# Editing an antibody Fv against a Methanosarcinales nucleotidyl transferase domain protein

An aspartate on an exposed helix lay at the centre of the site, with a serine one turn away and basic side chains on either side. The target was a polymerase nucleotidyl transferase domain-containing protein from Methanosarcinales, and the binder was an antibody Fv.

Target sequence: MNREEIAKEFADRILSRFEDRIEKIILFGSVARGESGANSDIDVLVVTRQKDIGTMKEICGVAYDVSIRHFTGISPKIYSHDEIVRSLRVMTTFIEEILNDEVPLHGSIRDYRAAT

Starting design: VH: DVQLQESGPSLVKPSQTLSLTCSVTGDSIKNKRWSWIRKFPGNRLEYMGYVRTEVLAAYNPSLKSRISITRDTSKNQYYLDLNSVTTEDTATYYCANLNKNYWGQGTLVTVSA VL: DIVLTQSPATLSVTPGNSVSLSCRASQSISDELHWYQQKSHESPRLLIKFATTLMSGIPSRFSGSGSGTDFTLSINSVETEDFGMYFCQQRYTLHGTFGGGTKLEIK

Backbone model:
Amino acid sequence: MNREEIAKEFADRILSRFEDRIEKIILFGSVARGESGANSDIDVLVVTRQKDIGTMKEICGVAYDVSIRHFTGISPKIYSHDEIVRSLRVMTTFIEEILNDEVPLHGSIRDYRAAT
Amino acid sequence: DVQLQESGPSLVKPSQTLSLTCSVTGDSIKNKRWSWIRKFPGNRLEYMGYVRTEVLAAYNPSLKSRISITRDTSKNQYYLDLNSVTTEDTATYYCANLNKNYWGQGTLVTVSA
Amino acid sequence: DIVLTQSPATLSVTPGNSVSLSCRASQSISDELHWYQQKSHESPRLLIKFATTLMSGIPSRFSGSGSGTDFTLSINSVETEDFGMYFCQQRYTLHGTFGGGTKLEIK
């Protein structure tokens, strides 16, 4: 499987386990830009409904399991709804990178900026 | 209460496309995994595949070039299309959400000349 | 492809006795093994997910064990309502596969 397909598997597995707790899943970084090398990590933003350490650990567990199955690194960046909304108001460097690079797997962080 | 109901033809001729609809009531189909499973004569089950979104879907490799699973969220329905059927596709077809343990009643489809 | 081998194909039991059903995978699938029941003229239902986790509403006489390649569904004190087909399913791949099934029937 190529890295984008591996990211899609990860997204589907966390949605299956945590359905109502996951708001957005976004592929970003070098894989999203088409610039990845053989050893590049797969960077995935996961936006949860609420900040919850238990859910965060479970998502990391799924990332680990998928990484082992495919001999590649999934690097989840896990933030709550409120953390992402705050980052969008401030326009942090991290959120600017996401807005420029995003490949949405589930929703988009642009949805939080809501347009009429 | 969530209910799933399969609909479509009970008889299909070889080489035709088998098309089934699953109608879901009591819950939205958005962002959930919706599967098709079939049971052959002799009680063997086969997982055919699922759709969650247009991006997130997977199919049984044995059916790979013949199968399509799609959805229409405005109708709260999802669909099975199986091309180029043969008599070996005769089975009871179920729509399901396995994680929630939601199942349709199943519909028998016979493929016969 | 991952092959699941269920044994025995048919198991005859007197109600009140306990049984164990086997599912063996052709390769390690970690804990990604799920058990289903299908009674005559009914739709299948999920009993146990991830090898050991009992689904809500399923009687406690059902239990699952195993990991890797060897998995067992146990039924303590079989009741008349338990007769029917039992299937294991792996979800280690997204297109999860089923085993061939075990028929549990009255002796």

All structures and binding effects described here were computed, and none was measured. Numbering runs sequentially along each chain, not by an antibody scheme. Each mutant was built on and compared with the reference, the best design up to that point, beginning with the starting design.

## 1. Light-chain positions 32 and 93

Light-chain p.Glu32Asn/p.Thr93Ile changed residues that grazed target Arg17 and Arg13, respectively. The mutant was predicted to lose affinity and was dropped. It had no reliable pose, but removing an acid beside target arginines may have weakened electrostatic attraction.

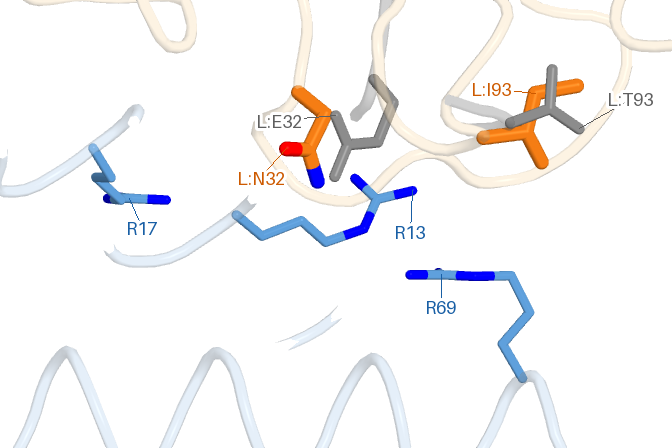
Light-chain p.Glu32Asn/p.Thr93Ile near target Arg13, Arg17 and Arg69, with old side chains gray, new ones orange and target residues blue. Here and below, any dashes link polar atoms that lie close in one sampled model; the text follows the consensus of the predictions, so the two can differ.

## 2. Heavy-chain positions 32 and 55

In heavy-chain p.Lys32Arg/p.Val55Tyr, the lysine had brushed target Glu19 and the valine had rested against target Lys8. After these edits, predicted affinity was about the same, and the reference stood.

Heavy-chain Arg32 formed a salt bridge with Glu19, while Tyr55 hydrogen-bonded through its backbone to Lys8 and lay against target Val103 and Pro104. Losses elsewhere, including the hydrogen bond from heavy-chain Arg52 to target Ser16, may have offset these gains.

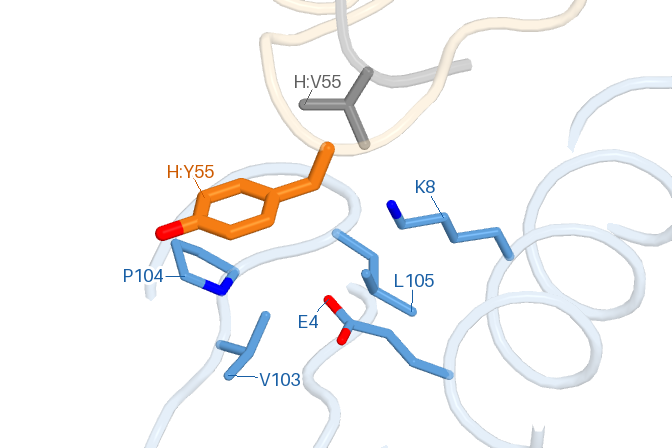
Heavy-chain p.Val55Tyr with target Glu4, Lys8, Val103, Pro104 and Leu105.

## 3. Heavy-chain positions 50 and 52, light-chain position 92

Heavy-chain p.Tyr50Asn/p.Arg52Leu accompanied light-chain p.Tyr92Leu. Tyr50 and Arg52 had hydrogen-bonded to target Asp12, with Arg52 adding a salt bridge and reaching Leu15 and Ser16. Tyr92 had packed against target Arg69 and hydrogen-bonded to Arg13 through its backbone.

Predicted binding went down, and the edits were discarded. No dependable pose emerged, though stripping polar partners from Asp12 was a plausible cause.

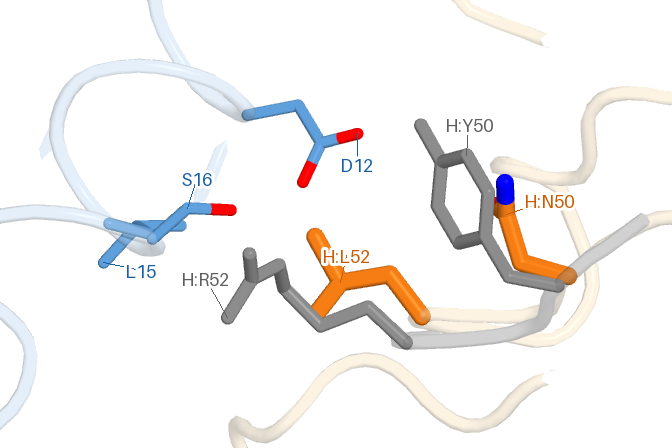
Heavy-chain p.Tyr50Asn/p.Arg52Leu, overlaid on the reference pose, with target Asp12, Leu15 and Ser16.

## 4. Heavy-chain position 33, light-chain positions 92 and 94

Heavy-chain p.Arg33Ser, at a residue that bridged to target Asp12 and hydrogen-bonded to Ser16, joined light-chain p.Tyr92Ala/p.Leu94Tyr. Tyr92 had contacted target Arg13 and Arg69, and Leu94 had packed against Glu9 and Arg13.

When these edits entered the reference, modelled binding declined, so none was kept. The pose was uncertain, and the loss could have come from shortening two side chains or enlarging the third.

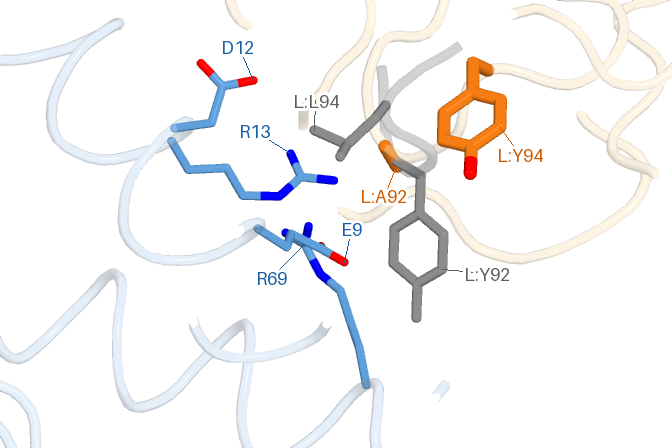
Light-chain p.Tyr92Ala/p.Leu94Tyr, overlaid on the reference pose, with target Glu9, Asp12, Arg13 and Arg69.

## 5. Heavy-chain positions 31 and 50, light-chain position 92

Heavy-chain p.Asn31Leu/p.Tyr50Leu and light-chain p.Tyr92Phe altered residues touching target His106, Asp12 and the Arg13–Arg69 pair, respectively. Together they pushed predicted binding downward and were rejected. No pose was trustworthy. Each edit removed a polar group, and leucine could not have preserved the side-chain hydrogen bond to Asp12.

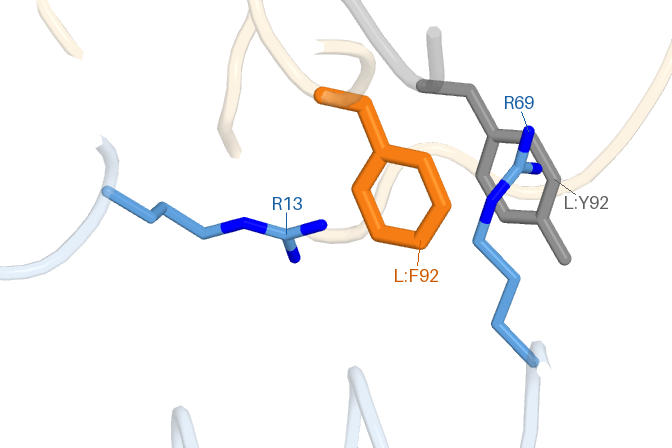
Light-chain p.Tyr92Phe with target Arg13 and Arg69.

## 6. Heavy-chain position 55, light-chain position 92

Heavy-chain p.Val55Ala trimmed a contact with target Lys8, and light-chain p.Tyr92Arg replaced the ring against target Arg69. This mutant was expected to lose affinity and was set aside. Its placement was unresolved, but a positive charge near Arg13 and Arg69 may have been repelled.

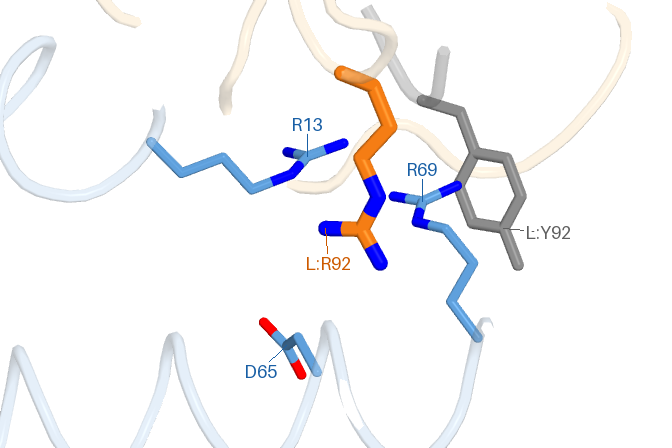
Light-chain p.Tyr92Arg with target Arg13, Asp65 and Arg69.

## 7. Heavy-chain positions 50 and 100

Heavy-chain p.Tyr50His/p.Lys100Arg replaced the tyrosine that packed against and hydrogen-bonded to target Asp12, and a lysine that skimmed target Glu19. Afterward, computed affinity was higher, and this mutant became the reference.

Heavy-chain His50 kept the hydrogen bond with a smaller ring, and Arg100 lightly touched target Glu19 and Asp20. Light-chain Leu94 lost its packing against target Arg13. Both new side chains suited acidic neighbours, but the contacts did not clearly explain the gain.

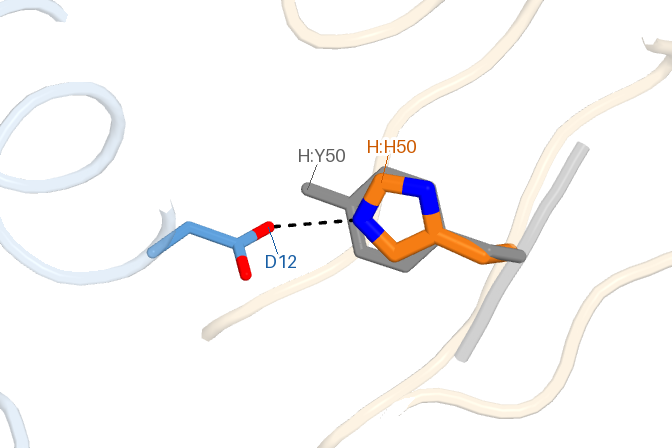
Heavy-chain p.Tyr50His with target Asp12.

## 8. Light-chain positions 52 and 94

In light-chain p.Thr52Ser/p.Leu94Met, the threonine had no stable target contact, while the leucine now lay against target Glu9 and Asp12. Predicted binding stayed roughly level, and the reference was retained.

Ser52 also made no stable contact, and Met94 covered the same two residues, suggesting that methionine could stand in for leucine. Light-chain Tyr92 traded its hydrogen bond to target Arg13 for packing.

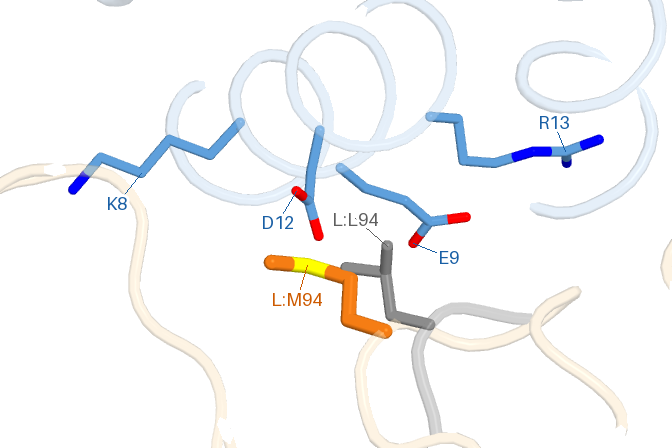
Light-chain p.Leu94Met with target Lys8, Glu9, Asp12 and Arg13.

## 9. Heavy-chain positions 33 and 99

Heavy-chain p.Arg33Asn/p.Asn99Ser shortened the arginine that engaged target Asp12 and Ser16, and the asparagine that hydrogen-bonded to the Ser16 backbone. With these edits, modelled binding declined sharply, and neither was kept. No reliable pose was found; the shorter side chains may have fallen short of the helix.

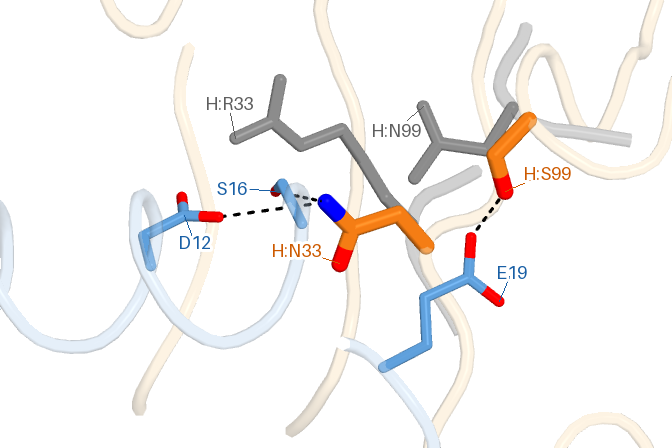
Heavy-chain p.Arg33Asn/p.Asn99Ser with target Asp12, Ser16 and Glu19.

## 10. Heavy-chain positions 33 and 56

Heavy-chain p.Arg33Tyr/p.Leu56Ile changed the same arginine and a leucine packed against target Lys8 and Ala11. The pair drove predicted binding far downward and was discarded. The pose was doubtful, but a neutral ring beside Asp12, or branching close to the binder backbone, could have disturbed the fit.

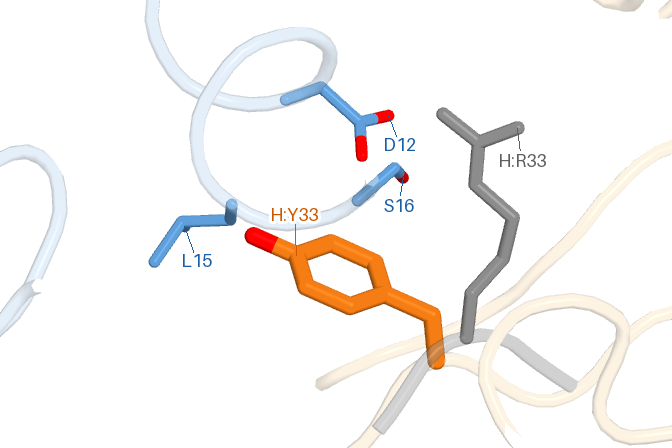
Heavy-chain p.Arg33Tyr, overlaid on the reference pose, with target Asp12, Leu15 and Ser16.

## 11. Light-chain positions 31 and 50

Light-chain p.Asp31Tyr/p.Phe50Trp altered two partners of target Arg17, one forming a salt bridge and the other packing against it. The mutant was predicted to lose much of its affinity and was dropped. It could not be placed with confidence. Two larger rings may have crowded Arg17 while removing a complementary charge.

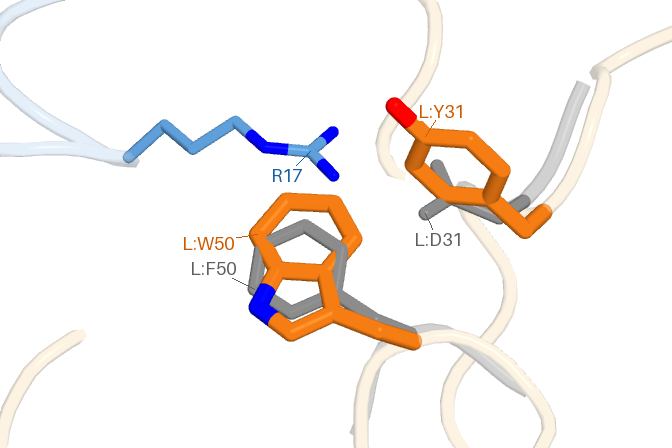
Light-chain p.Asp31Tyr/p.Phe50Trp, overlaid on the reference pose, with target Arg17.

## 12. Heavy-chain position 100, light-chain position 94

Heavy-chain p.Arg100Tyr, at the fringe of target Glu19 and Asp20, accompanied light-chain p.Leu94Phe, against target Glu9 and Asp12. After these edits, expected affinity was far lower, and the reference stood. Without a dependable pose, lost charge attraction and a poorly fitting ring both remained possible causes.

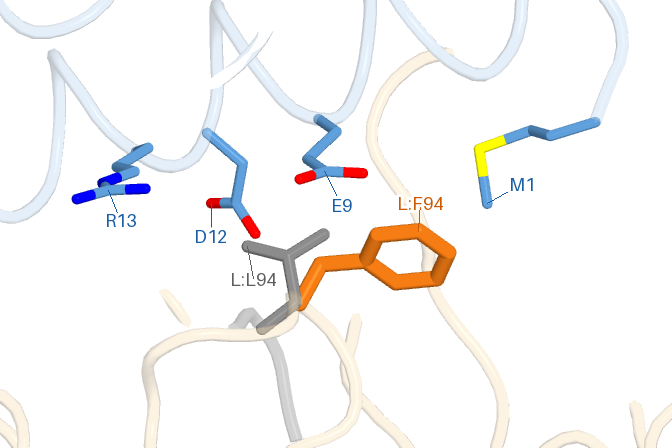
Light-chain p.Leu94Phe with target Met1, Glu9, Asp12 and Arg13.

## 13. Heavy-chain position 52, light-chain position 94

Heavy-chain p.Arg52Lys changed the residue spanning target Asp12, Leu15 and Ser16, and light-chain p.Leu94Ile reshaped the contact with target Glu9 and Asp12. Predicted binding went down steeply, so both were rejected.

The pose was uncertain. Lysine kept the charge but lacked the broad guanidinium group that can hydrogen-bond to several partners at once, although the isoleucine may also have contributed.

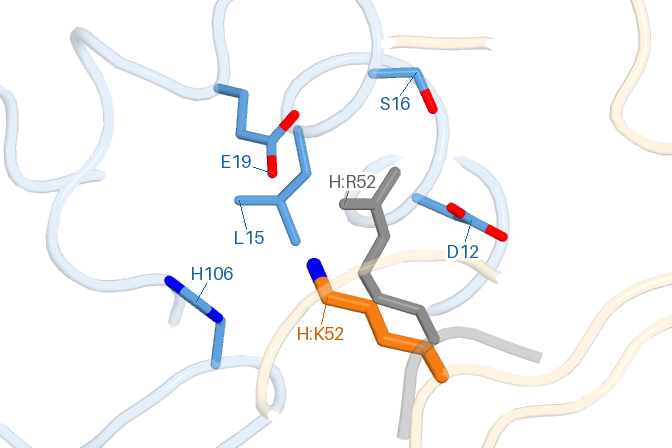
Heavy-chain p.Arg52Lys, overlaid on the reference pose, with target Asp12, Leu15, Ser16, Glu19 and His106.

## 14. Heavy-chain position 31, light-chain positions 91 and 94

Heavy-chain p.Asn31Val, against target His106, joined light-chain p.Arg91Lys/p.Leu94Glu. Arg91 had grazed target Ser16, and Leu94 had lain on Glu9 and Asp12. On their introduction, computed binding declined greatly, and none was retained. No credible pose resulted, but a glutamate beside two target acids was likely to be repelled.

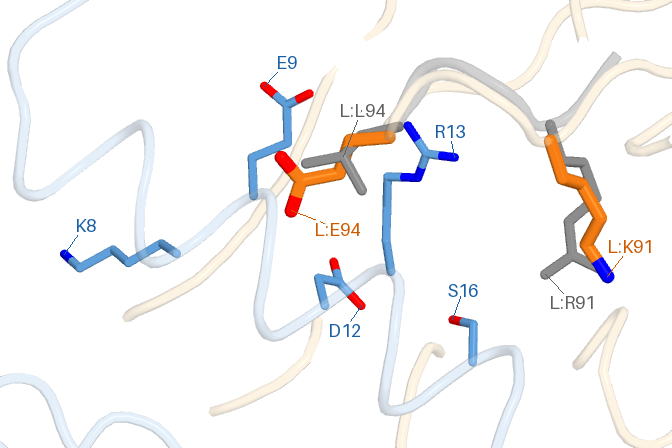
Light-chain p.Arg91Lys/p.Leu94Glu, overlaid on the reference pose, with target Lys8, Glu9, Asp12, Arg13 and Ser16.

## 15. Heavy-chain position 56, light-chain positions 50 and 94

Heavy-chain p.Leu56Met and light-chain p.Phe50Leu/p.Leu94Phe exchanged hydrophobic residues lying against target Lys8 and Ala11, Arg17, and Glu9 and Asp12, respectively. They pushed predicted binding downward and were not kept. The pose was unresolved; since all three positions stayed nonpolar, shape probably mattered.

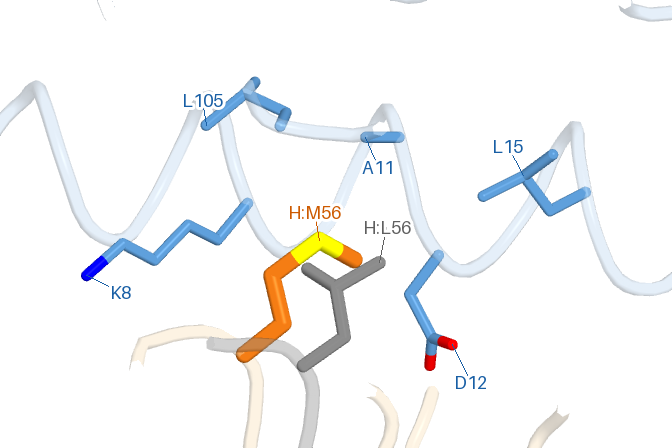
Heavy-chain p.Leu56Met with target Lys8, Ala11, Asp12, Leu15 and Leu105.

## 16. Heavy-chain position 56, light-chain position 32

Heavy-chain p.Leu56Thr shortened the contact with target Lys8 and Ala11. Light-chain p.Glu32Asp shortened an acid that by now formed salt bridges with target Arg13 and Arg17. The mutant was expected to lose a great deal of affinity and was discarded. No pose was reliable, but either side chain may have lacked the necessary reach.

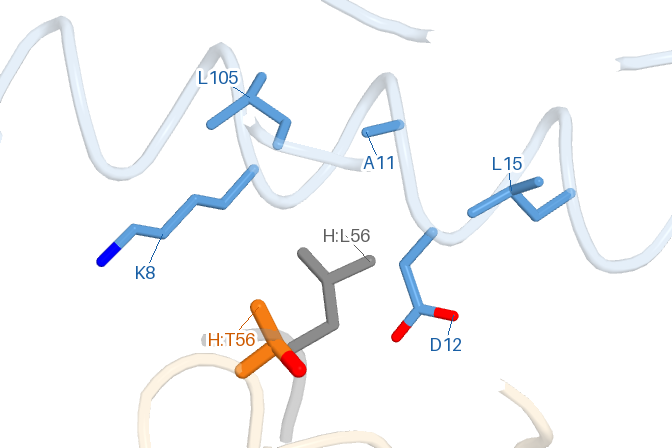
Heavy-chain p.Leu56Thr, overlaid on the reference pose, with target Lys8, Ala11, Asp12, Leu15 and Leu105.

## 17. Heavy-chain position 99, light-chain position 91

Heavy-chain p.Asn99Asp and light-chain p.Arg91Thr both concerned target Ser16: the asparagine had hydrogen-bonded to its backbone, and the arginine had only brushed it. After these edits, predicted affinity was much higher, and the mutant became the reference.

Heavy-chain Asp99 packed against and hydrogen-bonded to Ser16, while the light-chain Thr91 backbone hydrogen-bonded to target Arg13. Light-chain Glu32 gained a salt bridge with target Arg69, and heavy-chain Arg52 a hydrogen bond to the Asp12 backbone. The salt bridges from heavy-chain Arg33 to Asp12 and light-chain Asp31 to Arg17 disappeared. Both edits made the binder more negative, which may have suited this arginine-rich surface, but their effects were not separated.

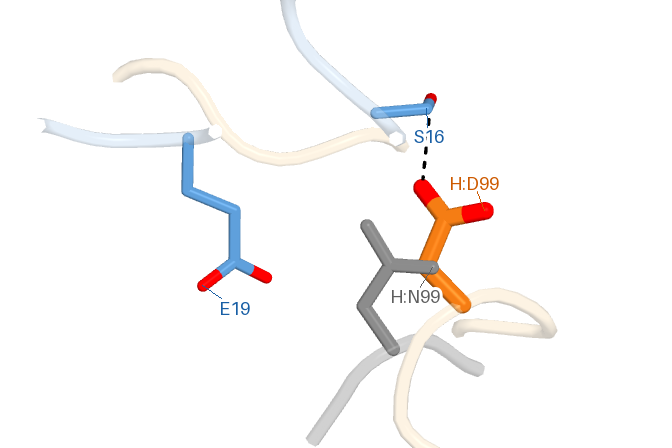
Heavy-chain p.Asn99Asp with target Ser16 and Glu19.

## 18. Heavy-chain positions 31 and 53, light-chain position 94

Heavy-chain p.Asn31Asp/p.Thr53Ser accompanied light-chain p.Leu94Met. Asn31 had packed against target His106, Thr53 had no stable contact, and Leu94 now touched target Glu9 and Arg13. Predicted binding went up, and all three edits were carried forward.

Asp31 stayed against His106, Ser53 made no stable contact, and Met94 extended across Glu9, Asp12 and Arg13. The wider packing or the acid beside a histidine may have helped. Methionine could not be credited alone, particularly as it had brought no predicted gain in mutant 8.

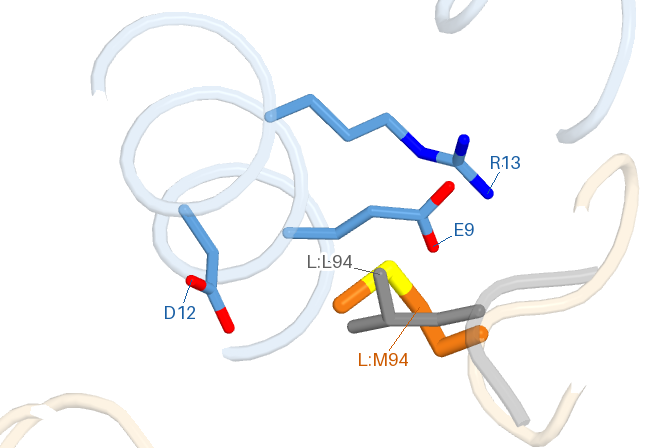
Light-chain p.Leu94Met with target Glu9, Asp12 and Arg13.

## The best design and what the target favored

Mutant 18 was the best design, with a confidently modelled interface and far stronger predicted binding than the start. It carried heavy-chain p.Asn31Asp/p.Tyr50His/p.Thr53Ser/p.Asn99Asp/p.Lys100Arg and light-chain p.Arg91Thr/p.Leu94Met.

Final design: VH: DVQLQESGPSLVKPSQTLSLTCSVTGDSIKDKRWSWIRKFPGNRLEYMGHVRSEVLAAYNPSLKSRISITRDTSKNQYYLDLNSVTTEDTATYYCANLDRNYWGQGTLVTVSA VL: DIVLTQSPATLSVTPGNSVSLSCRASQSISDELHWYQQKSHESPRLLIKFATTLMSGIPSRFSGSGSGTDFTLSINSVETEDFGMYFCQQTYTMHGTFGGGTKLEIK

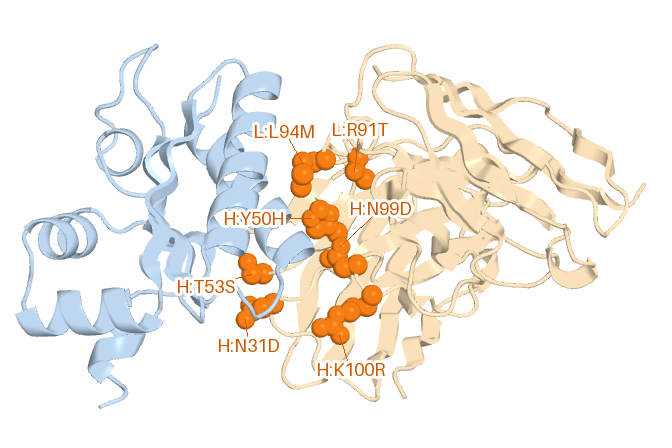
The final complex, with the target pale blue, the binder pale orange and side chains that differ from the start as orange spheres.

Because edits always came in groups, individual preferences remain inferences. The predictions favored hydrogen-bond donors around target Asp12, namely heavy-chain His50 and Arg52, with the arginine also reaching Leu15 and Ser16. Heavy-chain Asp99 suited Ser16, and Arg100 supplied a salt bridge to target Glu19.

Target Arg13, Arg17 and Arg69 called for a long acid at light-chain position 32, with light-chain Phe50 and Tyr92 packing against Arg17 and Arg69. The backbones of light-chain Thr91 and Tyr92 hydrogen-bonded to Arg13. Nonpolar packing came from heavy-chain Val55 and Leu56 around target Lys8, Ala11 and Leu105, and from light-chain Met94 along the helix, while heavy-chain Asp31 rested against target His106.

The predictions argued against aromatic, acidic or beta-branched residues at light-chain position 94, a shorter side chain at light-chain position 32, and added positive charge facing the target arginines. They also disfavored every mutant that replaced light-chain Phe50 or Tyr92, or heavy-chain Arg52, Leu56 or Arg33, even though Arg33 was not among the final design's main contacts.